Designing an antibody Fv against Chlamydia pneumoniae CPn_0713

The target is protein CPn_0713/CP_0033/CPj0713/CpB0740 of Chlamydia pneumoniae, or possibly one domain of it: MLEKLIKNFATYMGITSTLELDADGAYVLPISEVVKVRAQQNADNEIVLSASLGALPPSADTAKLYLQMMIGNLFGRETGGSALGLDSEGNVVMVRRFSGDTTYDDFVRHVESFMNFSETWLSDLGLGKQ

The starting Fv, with VH and VL each numbered sequentially: VH: QVQLQESGPGLVKPSETLSLTCTVSGFSDDGNHWHWVRQAPGKGLEWLGVIFFSRRTFYNTPFTSRLTISVDTSKNQFSLKLSSVTAADTAVYYCARGAPPYLDHWGQGTLVTVSS VL: EIVLTQSPDFQSVTPKEKVTITCRASQSIDDHLHWYQQKPDQSPKLLIKHASELLSGIPSRFSGSGSGTDFTLTINSLEAEDAATYYCQQSYIVLSTFGQGTKLEIK

A model of the two together, with the target as the first chain:
Amino acid sequence: MLEKLIKNFATYMGITSTLELDADGAYVLPISEVVKVRAQQNADNEIVLSASLGALPPSADTAKLYLQMMIGNLFGRETGGSALGLDSEGNVVMVRRFSGDTTYDDFVRHVESFMNFSETWLSDLGLGKQ
Amino acid sequence: QVQLQESGPGLVKPSETLSLTCTVSGFSDDGNHWHWVRQAPGKGLEWLGVIFFSRRTFYNTPFTSRLTISVDTSKNQFSLKLSSVTAADTAVYYCARGAPPYLDHWGQGTLVTVSS
Amino acid sequence: EIVLTQSPDFQSVTPKEKVTITCRASQSIDDHLHWYQQKPDQSPKLLIKHASELLSGIPSRFSGSGSGTDFTLTINSLEAEDAATYYCQQSYIVLSTFGQGTKLEIK
Repeated sequence: MLEKLIKNFATYMGITSTLELDADGAYVLPISEVVKVRAQQNADNEIVLSASLGALPPSADTAKLYLQMMIGNLFGRETGGSALGLDSEGNVVMVRRFSGDTTYDDFVRHVESFMNFSETWLSDLGLGKQ
Repeated sequence: QVQLQESGPGLVKPSETLSLTCTVSGFSDDGNHWHWVRQAPGKGLEWLGVIFFSRRTFYNTPFTSRLTISVDTSKNQFSLKLSSVTAADTAVYYCARGAPPYLDHWGQGTLVTVSS
Repeated sequence: EIVLTQSPDFQSVTPKEKVTITCRASQSIDDHLHWYQQKPDQSPKLLIKHASELLSGIPSRFSGSGSGTDFTLTINSLEAEDAATYYCQQSYIVLSTFGQGTKLEIK
């Protein structure tokens, strides 16, 4: 159950604030200063990690950046098994899905890996500067 | 299969900095944590600290002013620096992989002696 | 800091006997306690994770139990190769700690 996983994770990391669901049914994990990592459980018994990396800059060559994202998505090798995409507002997002039957150990591993890949892509796309 | 190997000088003079490197075969960015643990001769295990792949570090309280742990992903290595050493820092130093809350792979250990 | 206190510090034991080692935590750590074996001149080896989960390749004579503050490692029928020092470790918080160790020797 995601609630127990989140509680154990918060204790481990020394997070003293109570983590509660937001209006969209996700926990916001305060584990990165540059990426807001969200965790929620969907109807198919999956845990979904997500992060919005922001909108492309107005000066960006969007076709080139979208191609970079499509190449990075291929076989999951440069996203660590996560997917890059766009939300309805054109923001770059990263999503990772895994079984809700996960162990606590694997949950922690997924969160750390997801955060690392999302921060790397934020930097590679030039989105998190300043 | 993950294997860890410590390397560095076996002898360090008092007041100098102890510097060790752990080389990891099978290094991955799958969210593992990298630990240092030491053991003084005839004594028990003492946890020193951890570095997350994200480069966040957590150090055992007595060591917060002297200890630095870092990672170099291009070399598949993580490192320990312990400044201002004394004879009390003589120990076997182990590197270990956290998976993530327990240490499932350990290096062979390297003895570091602090002596004039 | 979460202090782990092991008992006994030392035990001389006869082969084939049942051996029990305890670890007591200074506060509740749920099941976030792990057991390691260290033979002379060797690195520690993880035996049991999460209080009771035996790692692959570890003989079934080893078992662990407990939660909260009181934990036990049991060797059901001691063999000569089990002569070693045993450590408990907590991972309830990222600032991990080890117990002081329990040394087992063969009579």

All structures and binding effects here are computed estimates, and it would take experiments to confirm them.

1. Problem: Are VH G31S and VL D30E worth making? Solution: Not for binding; no difference is expected, and the starting design remains the incumbent. In CDR-H1, VH Ser31 rests against target Arg109, which the glycine only grazed. In CDR-L1, VL Glu30 is as marginal to target Asn8 as the aspartate was. Elsewhere, VH Asp30 gains a backbone hydrogen bond with target Asn116 while VH Ser54 loses its hydrogen bonds to target Glu112, so gains and losses may cancel.

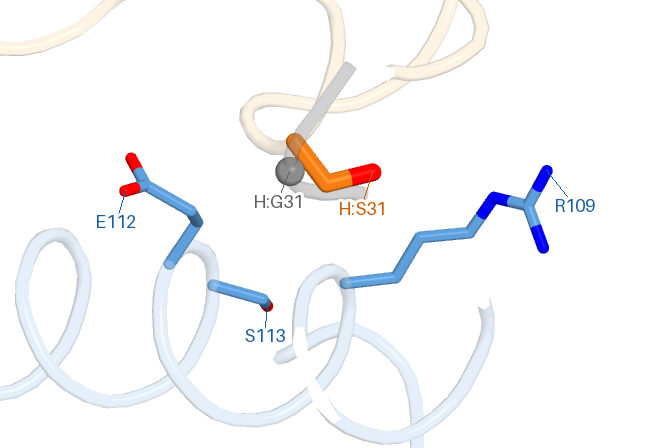
VH G31S beside target Arg109, Glu112 and Ser113, with the old side chain gray, the new one orange and target residues blue. The close-ups each come from a single predicted structure, whose polar contacts are dashed; the discussion ignores those that don't recur across predictions.

2. Problem: Should VH F53P go into affinity maturation? Solution: No; it is predicted to undermine binding. In CDR-H2, the phenylalanine lies against target Asn116, and proline touches both Asn116 and Glu112. Its neighbor VH Ser54, however, loses its hydrogen bonds to target Glu112, and VH Pro101 leaves target Asp105. The cost may come from these rearrangements more than from proline's own contacts.

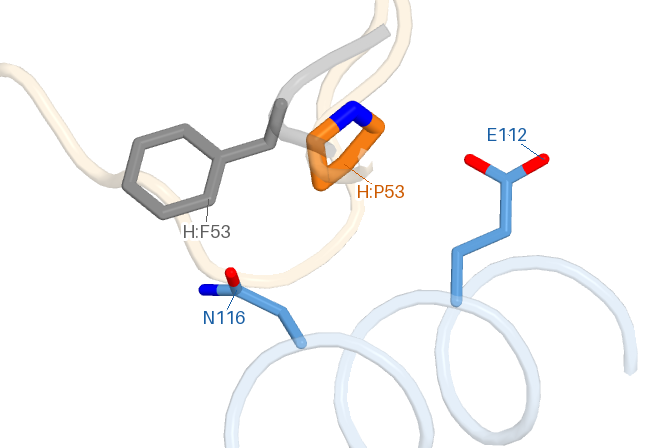
VH F53P with target Glu112 and Asn116.

3. Problem: Rank the combination of VH A99D, VH P101F, VL D30E and VL I93T against the incumbent: which binds more strongly? Solution: The variant is predicted to be stronger, and all four changes carry forward. In CDR-H3, VH Ala99 hardly reached the target, whereas Asp99 forms a salt bridge and a backbone hydrogen bond with target Arg109. VH Pro101 met only target Asp105; Phe101 also reaches Tyr12, Tyr104 and Val108, a largely hydrophobic patch that should suit an aromatic ring. Both VL positions stay peripheral. The VH pair is thus the likelier cause, though no change is isolated.

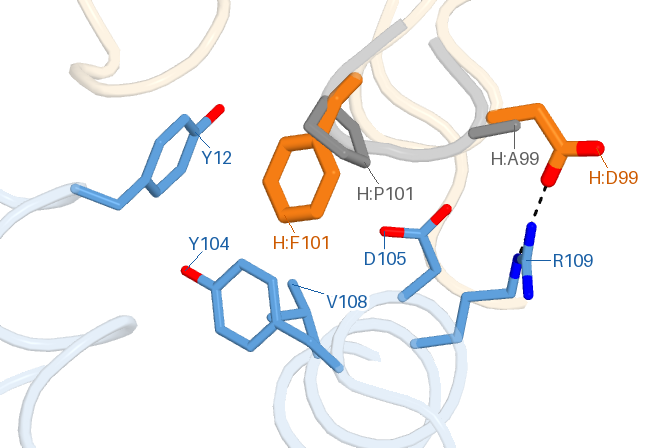
VH P101F and A99D with target Tyr12, Tyr104, Asp105, Val108 and Arg109.

4. Problem: Is VH F53P worth it on this new background? Solution: Not for binding, which is expected to stay level, so the incumbent stands. Proline trades the phenylalanine's contact with target Asn116 for one with Glu112, and VH His33 gains a hydrogen bond to that glutamate. The VH Ser54 bonds lost in round 2 are already absent, which may explain why the same change now costs nothing.

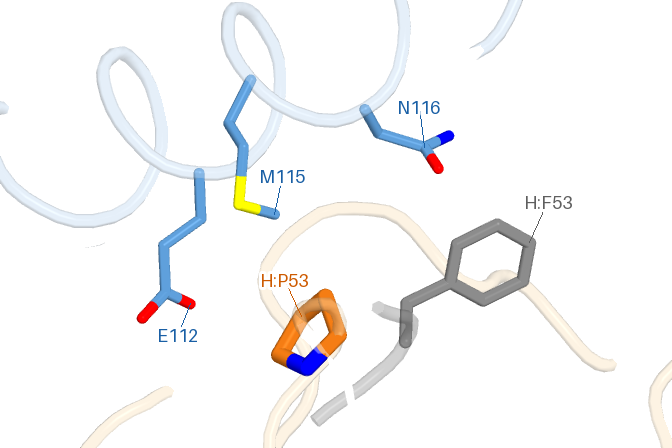
VH F53P near target Glu112, Met115 and Asn116.

5. Problem: Should VH D99L and VH F101P be taken forward? Solution: No; in the model they weaken binding. VH Leu99 keeps the backbone hydrogen bond and leans on target Arg109, but an uncharged side chain cannot form the salt bridge. VH Pro101 retains target Tyr12 while giving up Tyr104, Asp105 and Val108. Either the lost charge pairing or the lost ring could be responsible, or both.

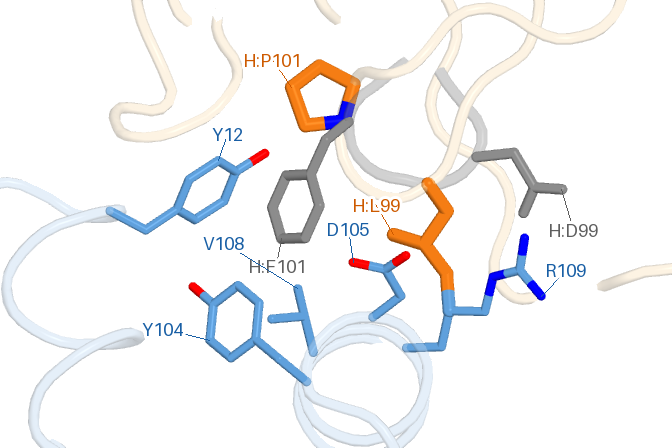
VH F101P and D99L with target Tyr12, Tyr104, Asp105, Val108 and Arg109.

6. Problem: Which binds more strongly, the incumbent or a variant with VH F101P and VL V94R? Solution: The incumbent, by a wide predicted margin. Of the patch that VH Phe101 covered, proline holds only target Asp105, and VH Asp99 loses its backbone hydrogen bond with target Arg109. In CDR-L3, VL Arg94 preserves valine's backbone pairing and packing with target Tyr12, adding packing and a hydrogen bond at Met13. These additions apparently cannot make up for the ring, and the large charged side chain may carry its own cost.

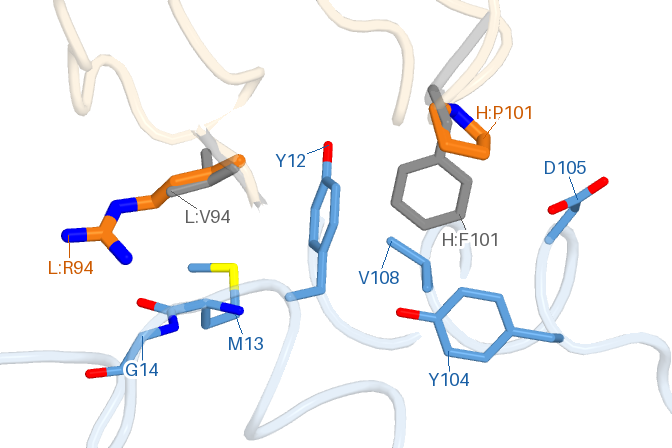
VH F101P and VL V94R with target Tyr12, Met13, Tyr104, Asp105 and Val108.

7. Problem: Consider VH R56H with VL T93M: worth it? Solution: Not for binding; no shift is predicted, and neither is kept. VH Arg56 only brushes target Met13 and Ile31, and histidine does no more with Ile31 and Ser32. VL Met93, like the threonine, skims target Thr11 and Tyr12. Both positions seem too loosely engaged for these swaps to matter.

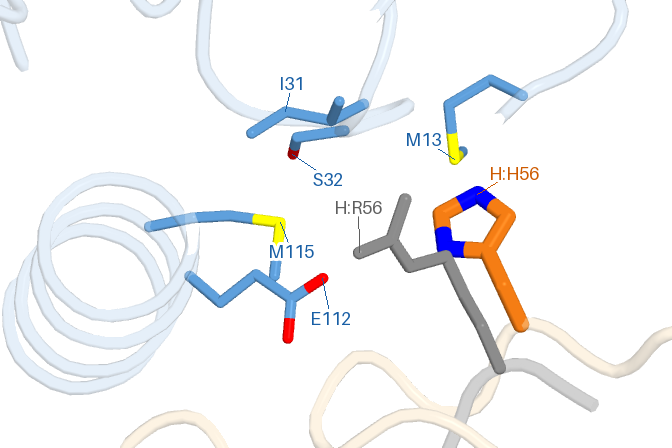
VH R56H among target Met13, Ile31, Ser32, Glu112 and Met115.

8. Problem: Should VH F52K and VL T93L go into affinity maturation? Solution: They are optional; computed binding seems unaffected, and the incumbent stays. VH Phe52 lies against target Tyr12, Met13 and Glu112. Lysine keeps Tyr12, lets go of Met13 and forms a salt bridge with Glu112, while VL Leu93 settles onto target Thr11, which the threonine only skimmed. The new charge pair may simply offset the lost hydrophobic contact.

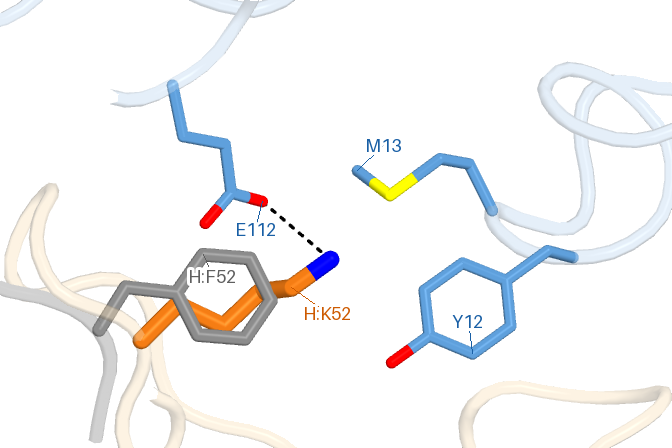
VH F52K with target Tyr12, Met13 and Glu112.

9. Problem: Rank VL Y92F against the incumbent: which is stronger? Solution: Neither; they are predicted to be equivalent, so tyrosine stays. Either ring at this CDR-L3 position rests on target Thr11, which suggests that the tyrosine's hydroxyl group contributes little.

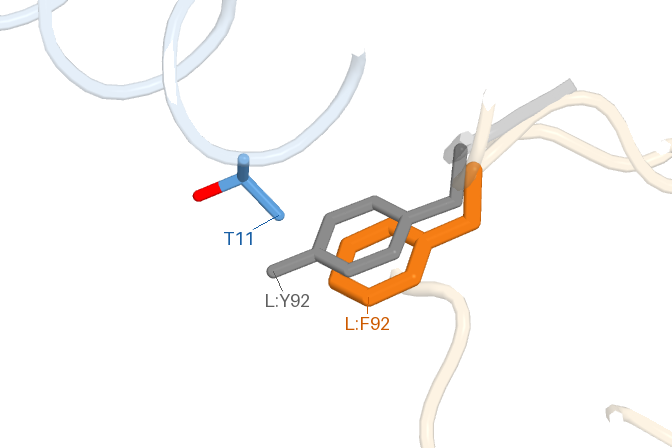
VL Y92F beside target Thr11.

10. Problem: Is VL Y92N worth making? Solution: Not for binding; it is expected to match the incumbent and is set aside. The smaller, polar asparagine gives up the packing on target Thr11 and only grazes Thr11 and Tyr12. That packing is perhaps worth little, or new hydrogen bonds from VH His33 to target Glu112 and VH Tyr102 to target Arg109 compensate.

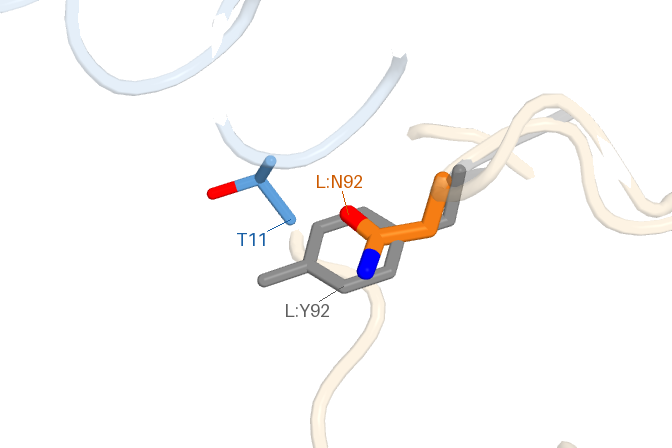
VL Y92N beside target Thr11.

11. Problem: Should VH F53P and VH G98A be taken forward? Solution: Yes; they give a slight predicted boost and make the new incumbent. VH Pro53 loses the phenylalanine's contact with target Asn116 and scarcely meets Glu112, to which VH His33 gains a hydrogen bond. Neither glycine nor alanine at VH 98 has a lasting target contact. Since proline alone was neutral in round 4, alanine may help indirectly, perhaps by steadying CDR-H3, but the contacts do not explain the gain.

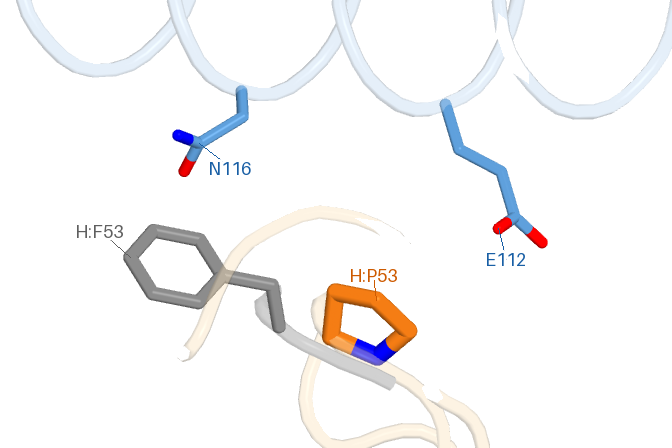
VH F53P next to target Glu112 and Asn116.

12. Problem: How does a variant with VH D30M, VH Y102R, VL Y92W and VL T93F rank against the incumbent? Solution: The incumbent is predicted to bind far more strongly. Of the original residues, VL Tyr92 rests on target Thr11 and the others touch only lightly: VH Asp30 at target Ser113, VH Tyr102 at Asp105 and Arg109, and VL Thr93 at Thr11 and Tyr12. The variant cannot be placed reliably on the target, so its contacts cannot tell us which change is at fault.

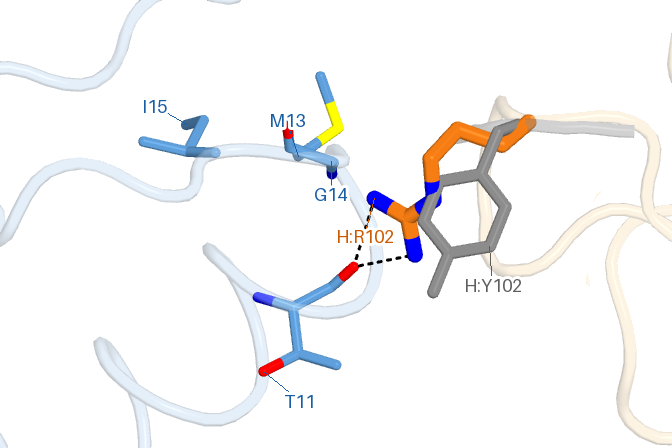
VH Y102R, with the old binder laid onto the new pose, near target Thr11, Met13, Gly14 and Ile15.

13. Problem: Consider VH F52L: worth it? Solution: Probably, yes. A gain in binding is predicted, and leucine joins the incumbent. The phenylalanine touched target Tyr12 and Met13, and leucine keeps only Met13. Around it, VH His33 gains a hydrogen bond to target Tyr12, VH Pro53 closes onto target Glu112, and VH Asp29 makes a backbone hydrogen bond with target Asn116. This lone change earns the credit, plausibly because a smaller hydrophobic side chain lets its neighbors seat better.

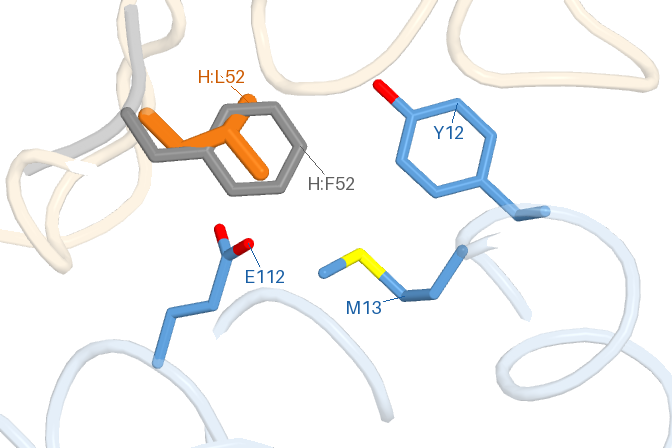
VH F52L with target Tyr12, Met13 and Glu112.

14. Problem: Should VH H33Y, VH P100A, VL E30D and VL Y92S go into affinity maturation? Solution: No; they are predicted to undermine binding severely. VH Tyr33 still touches target Glu112 but lacks histidine's hydrogen bonds to it and to Tyr12. VH Ala100 loses proline's packing on target Asp105, Val108 and Arg109. The shorter VL Asp30 drops the salt bridge that Glu30 now makes with target Lys4, and VL Ser92 hardly reaches target Thr11. With so much loosened together, no single change can be blamed.

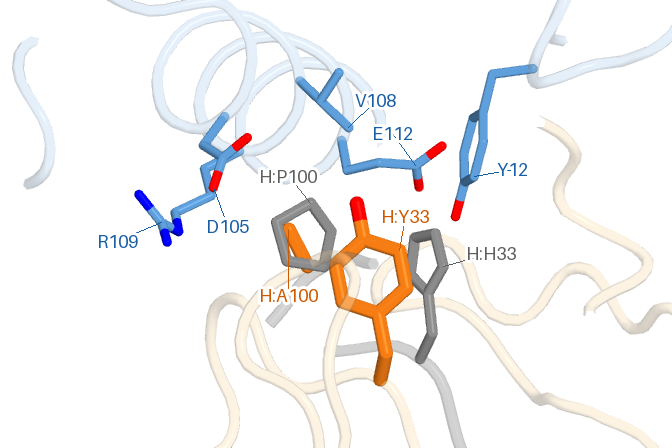
VH H33Y and P100A with target Tyr12, Asp105, Val108, Arg109 and Glu112.

15. Problem: Rank VH F101P plus VL V94K against the incumbent: which is stronger? Solution: The incumbent, and the computed gap is large. The changes remove the VH Phe101 ring from its patch and put a charge where VL Val94 lies against target Tyr12. No dependable bound arrangement emerges, so the new contacts are unknown. As in round 6, stripping hydrophobic cover from around Tyr12 is a plausible cause.

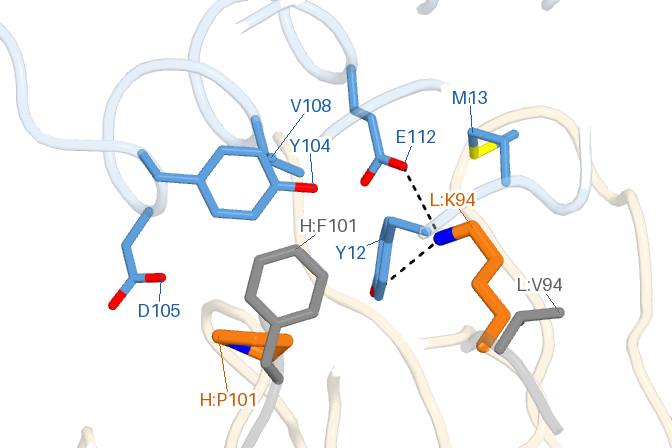
VH F101P and VL V94K with target Tyr12, Met13, Tyr104, Asp105, Val108 and Glu112.

16. Problem: Is VH P53L worth it? Solution: Not for binding; no difference is expected, and proline stays. Leucine keeps proline's contact with target Glu112 and extends to Met115 and Asn116, but VH Asp29 loses its backbone hydrogen bond with that asparagine. Touching more of the target need not raise predicted affinity.

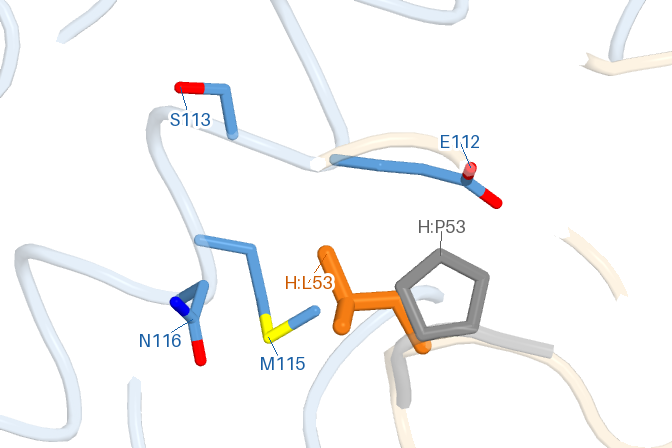
VH P53L with target Glu112, Ser113, Met115 and Asn116.

17. Problem: Should VH D30Y, VH P100G, VH F101Y and VL E30A be taken forward? Solution: No; modelled binding falls sharply. In the incumbent, VH Asp30 rests on target Ser113, VL Glu30 pairs with target Lys4, and VH Pro100 and Phe101 cover the surface around target Val108. The variant's placement is too uncertain to read. Glycine might loosen CDR-H3, and tyrosine's hydroxyl might fit the patch poorly, but both ideas are conjecture.

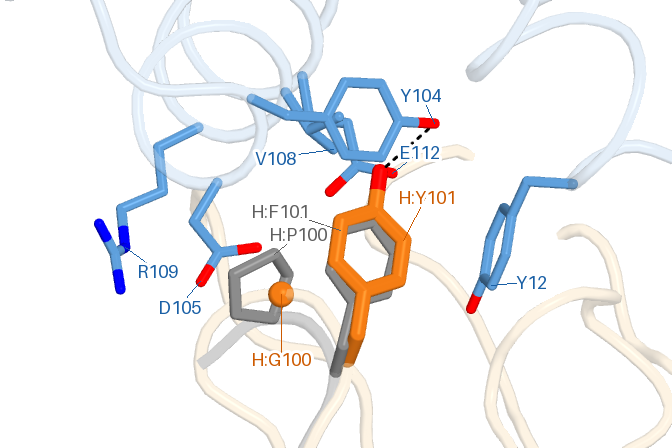
VH F101Y and P100G with target Tyr12, Tyr104, Asp105, Val108, Arg109 and Glu112.

18. Problem: Which binds more strongly, a variant with VH D30F and VL V94L or the incumbent? Solution: The prediction favors the incumbent. VH Phe30 loses the aspartate's contact with target Ser113 and only brushes Asn116. VL Leu94 keeps valine's backbone pairing and packing with target Tyr12 and adds Met13, but VH Phe58 loses its own hold on that methionine. The VH Asp29 bond to target Asn116 and the VL Glu30 bridge to target Lys4 also vanish, so either larger residue may be nudging the interface out of register.

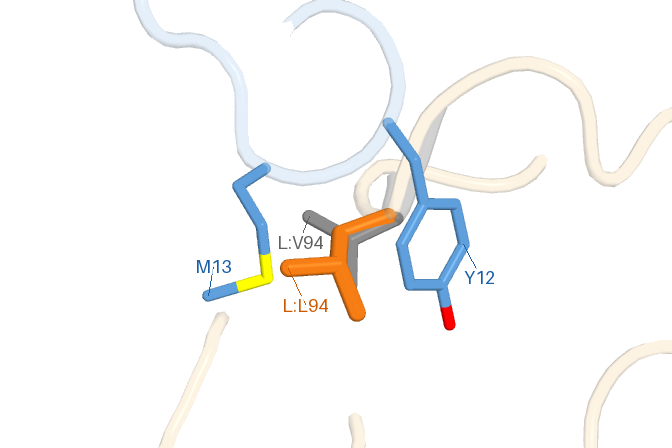
VL V94L with target Tyr12 and Met13.

19. Problem: Are VH H33F and VH S54R worth making? Solution: Not for binding; it is expected to be about the same, and the incumbent stands. VH Phe33 still lies against target Tyr12 and Glu112 but cannot make histidine's hydrogen bonds. Where VH Ser54 touched only target Met115, arginine adds packing on Asn116, hydrogen bonds to Ser32 and the Ile31 backbone, and a salt bridge with Glu119. A gain at one position may be masking a loss at the other.

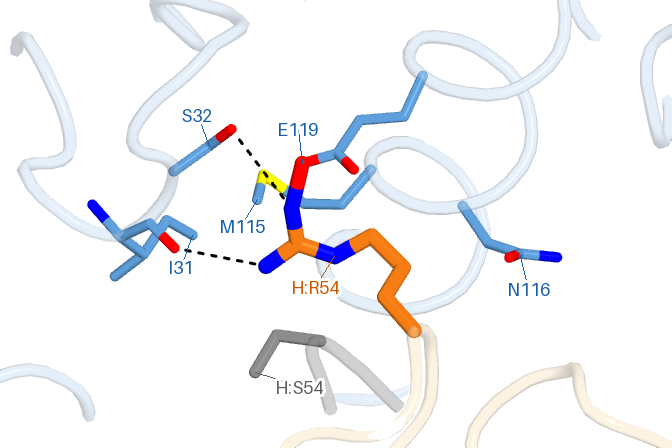
VH S54R with target Ile31, Ser32, Met115, Asn116 and Glu119.

The best design is the incumbent from round 13, which is predicted to bind far better than the start, with a confidently modelled interface. It carries VH F52L, F53P, G98A, A99D and P101F, together with VL D30E and I93T.

Its sequence is: VH: QVQLQESGPGLVKPSETLSLTCTVSGFSDDGNHWHWVRQAPGKGLEWLGVILPSRRTFYNTPFTSRLTISVDTSKNQFSLKLSSVTAADTAVYYCARADPFYLDHWGQGTLVTVSS VL: EIVLTQSPDFQSVTPKEKVTITCRASQSIEDHLHWYQQKPDQSPKLLIKHASELLSGIPSRFSGSGSGTDFTLTINSLEAEDAATYYCQQSYTVLSTFGQGTKLEIK

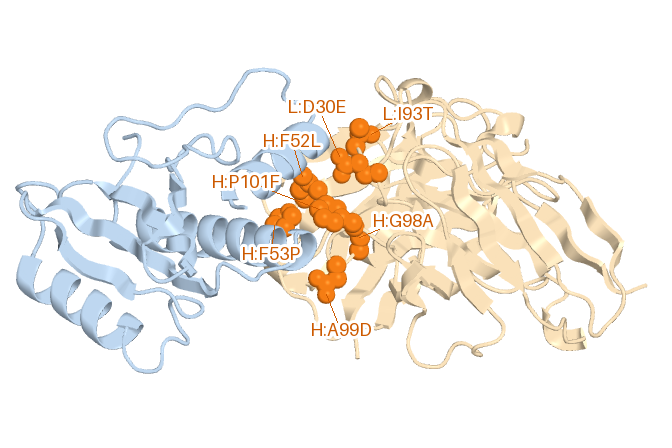
The whole final complex, with the target pale blue, the binder pale orange and side chains that differ from the start as orange spheres.

What does this target want from a binder? The predictions favor a CDR-H3 with an acid at VH 99 to pair with target Arg109, proline at VH 100 against target Asp105, Val108 and Arg109, and phenylalanine at VH 101 on the patch formed by target Tyr12, Tyr104 and Val108. Nearby, they favor a compact valine at VL 94, its backbone paired with that of target Tyr12. These preferences all come from combined changes. The cleanest single gain is leucine in place of phenylalanine at VH 52, against target Met13.

Supporting contacts in the model include VH His33 hydrogen bonding to target Tyr12 and Glu112, VL His50 to target Asp105, and VL Glu30 pairing with target Lys4. There appears to be some freedom at VH 53 and 56 and at VL 92 and 93, although it depends on the surrounding sequence.

The predictions argue against replacing VH Phe101 or shrinking VH Pro100, and against a longer or charged residue at VL 94, since every combination that does so fares worse. The same holds for combinations with a large hydrophobic or aromatic residue at VH 30. Overall, they favor preserving the fit around target Tyr12, Met13 and Arg109 over collecting extra contacts at the rim.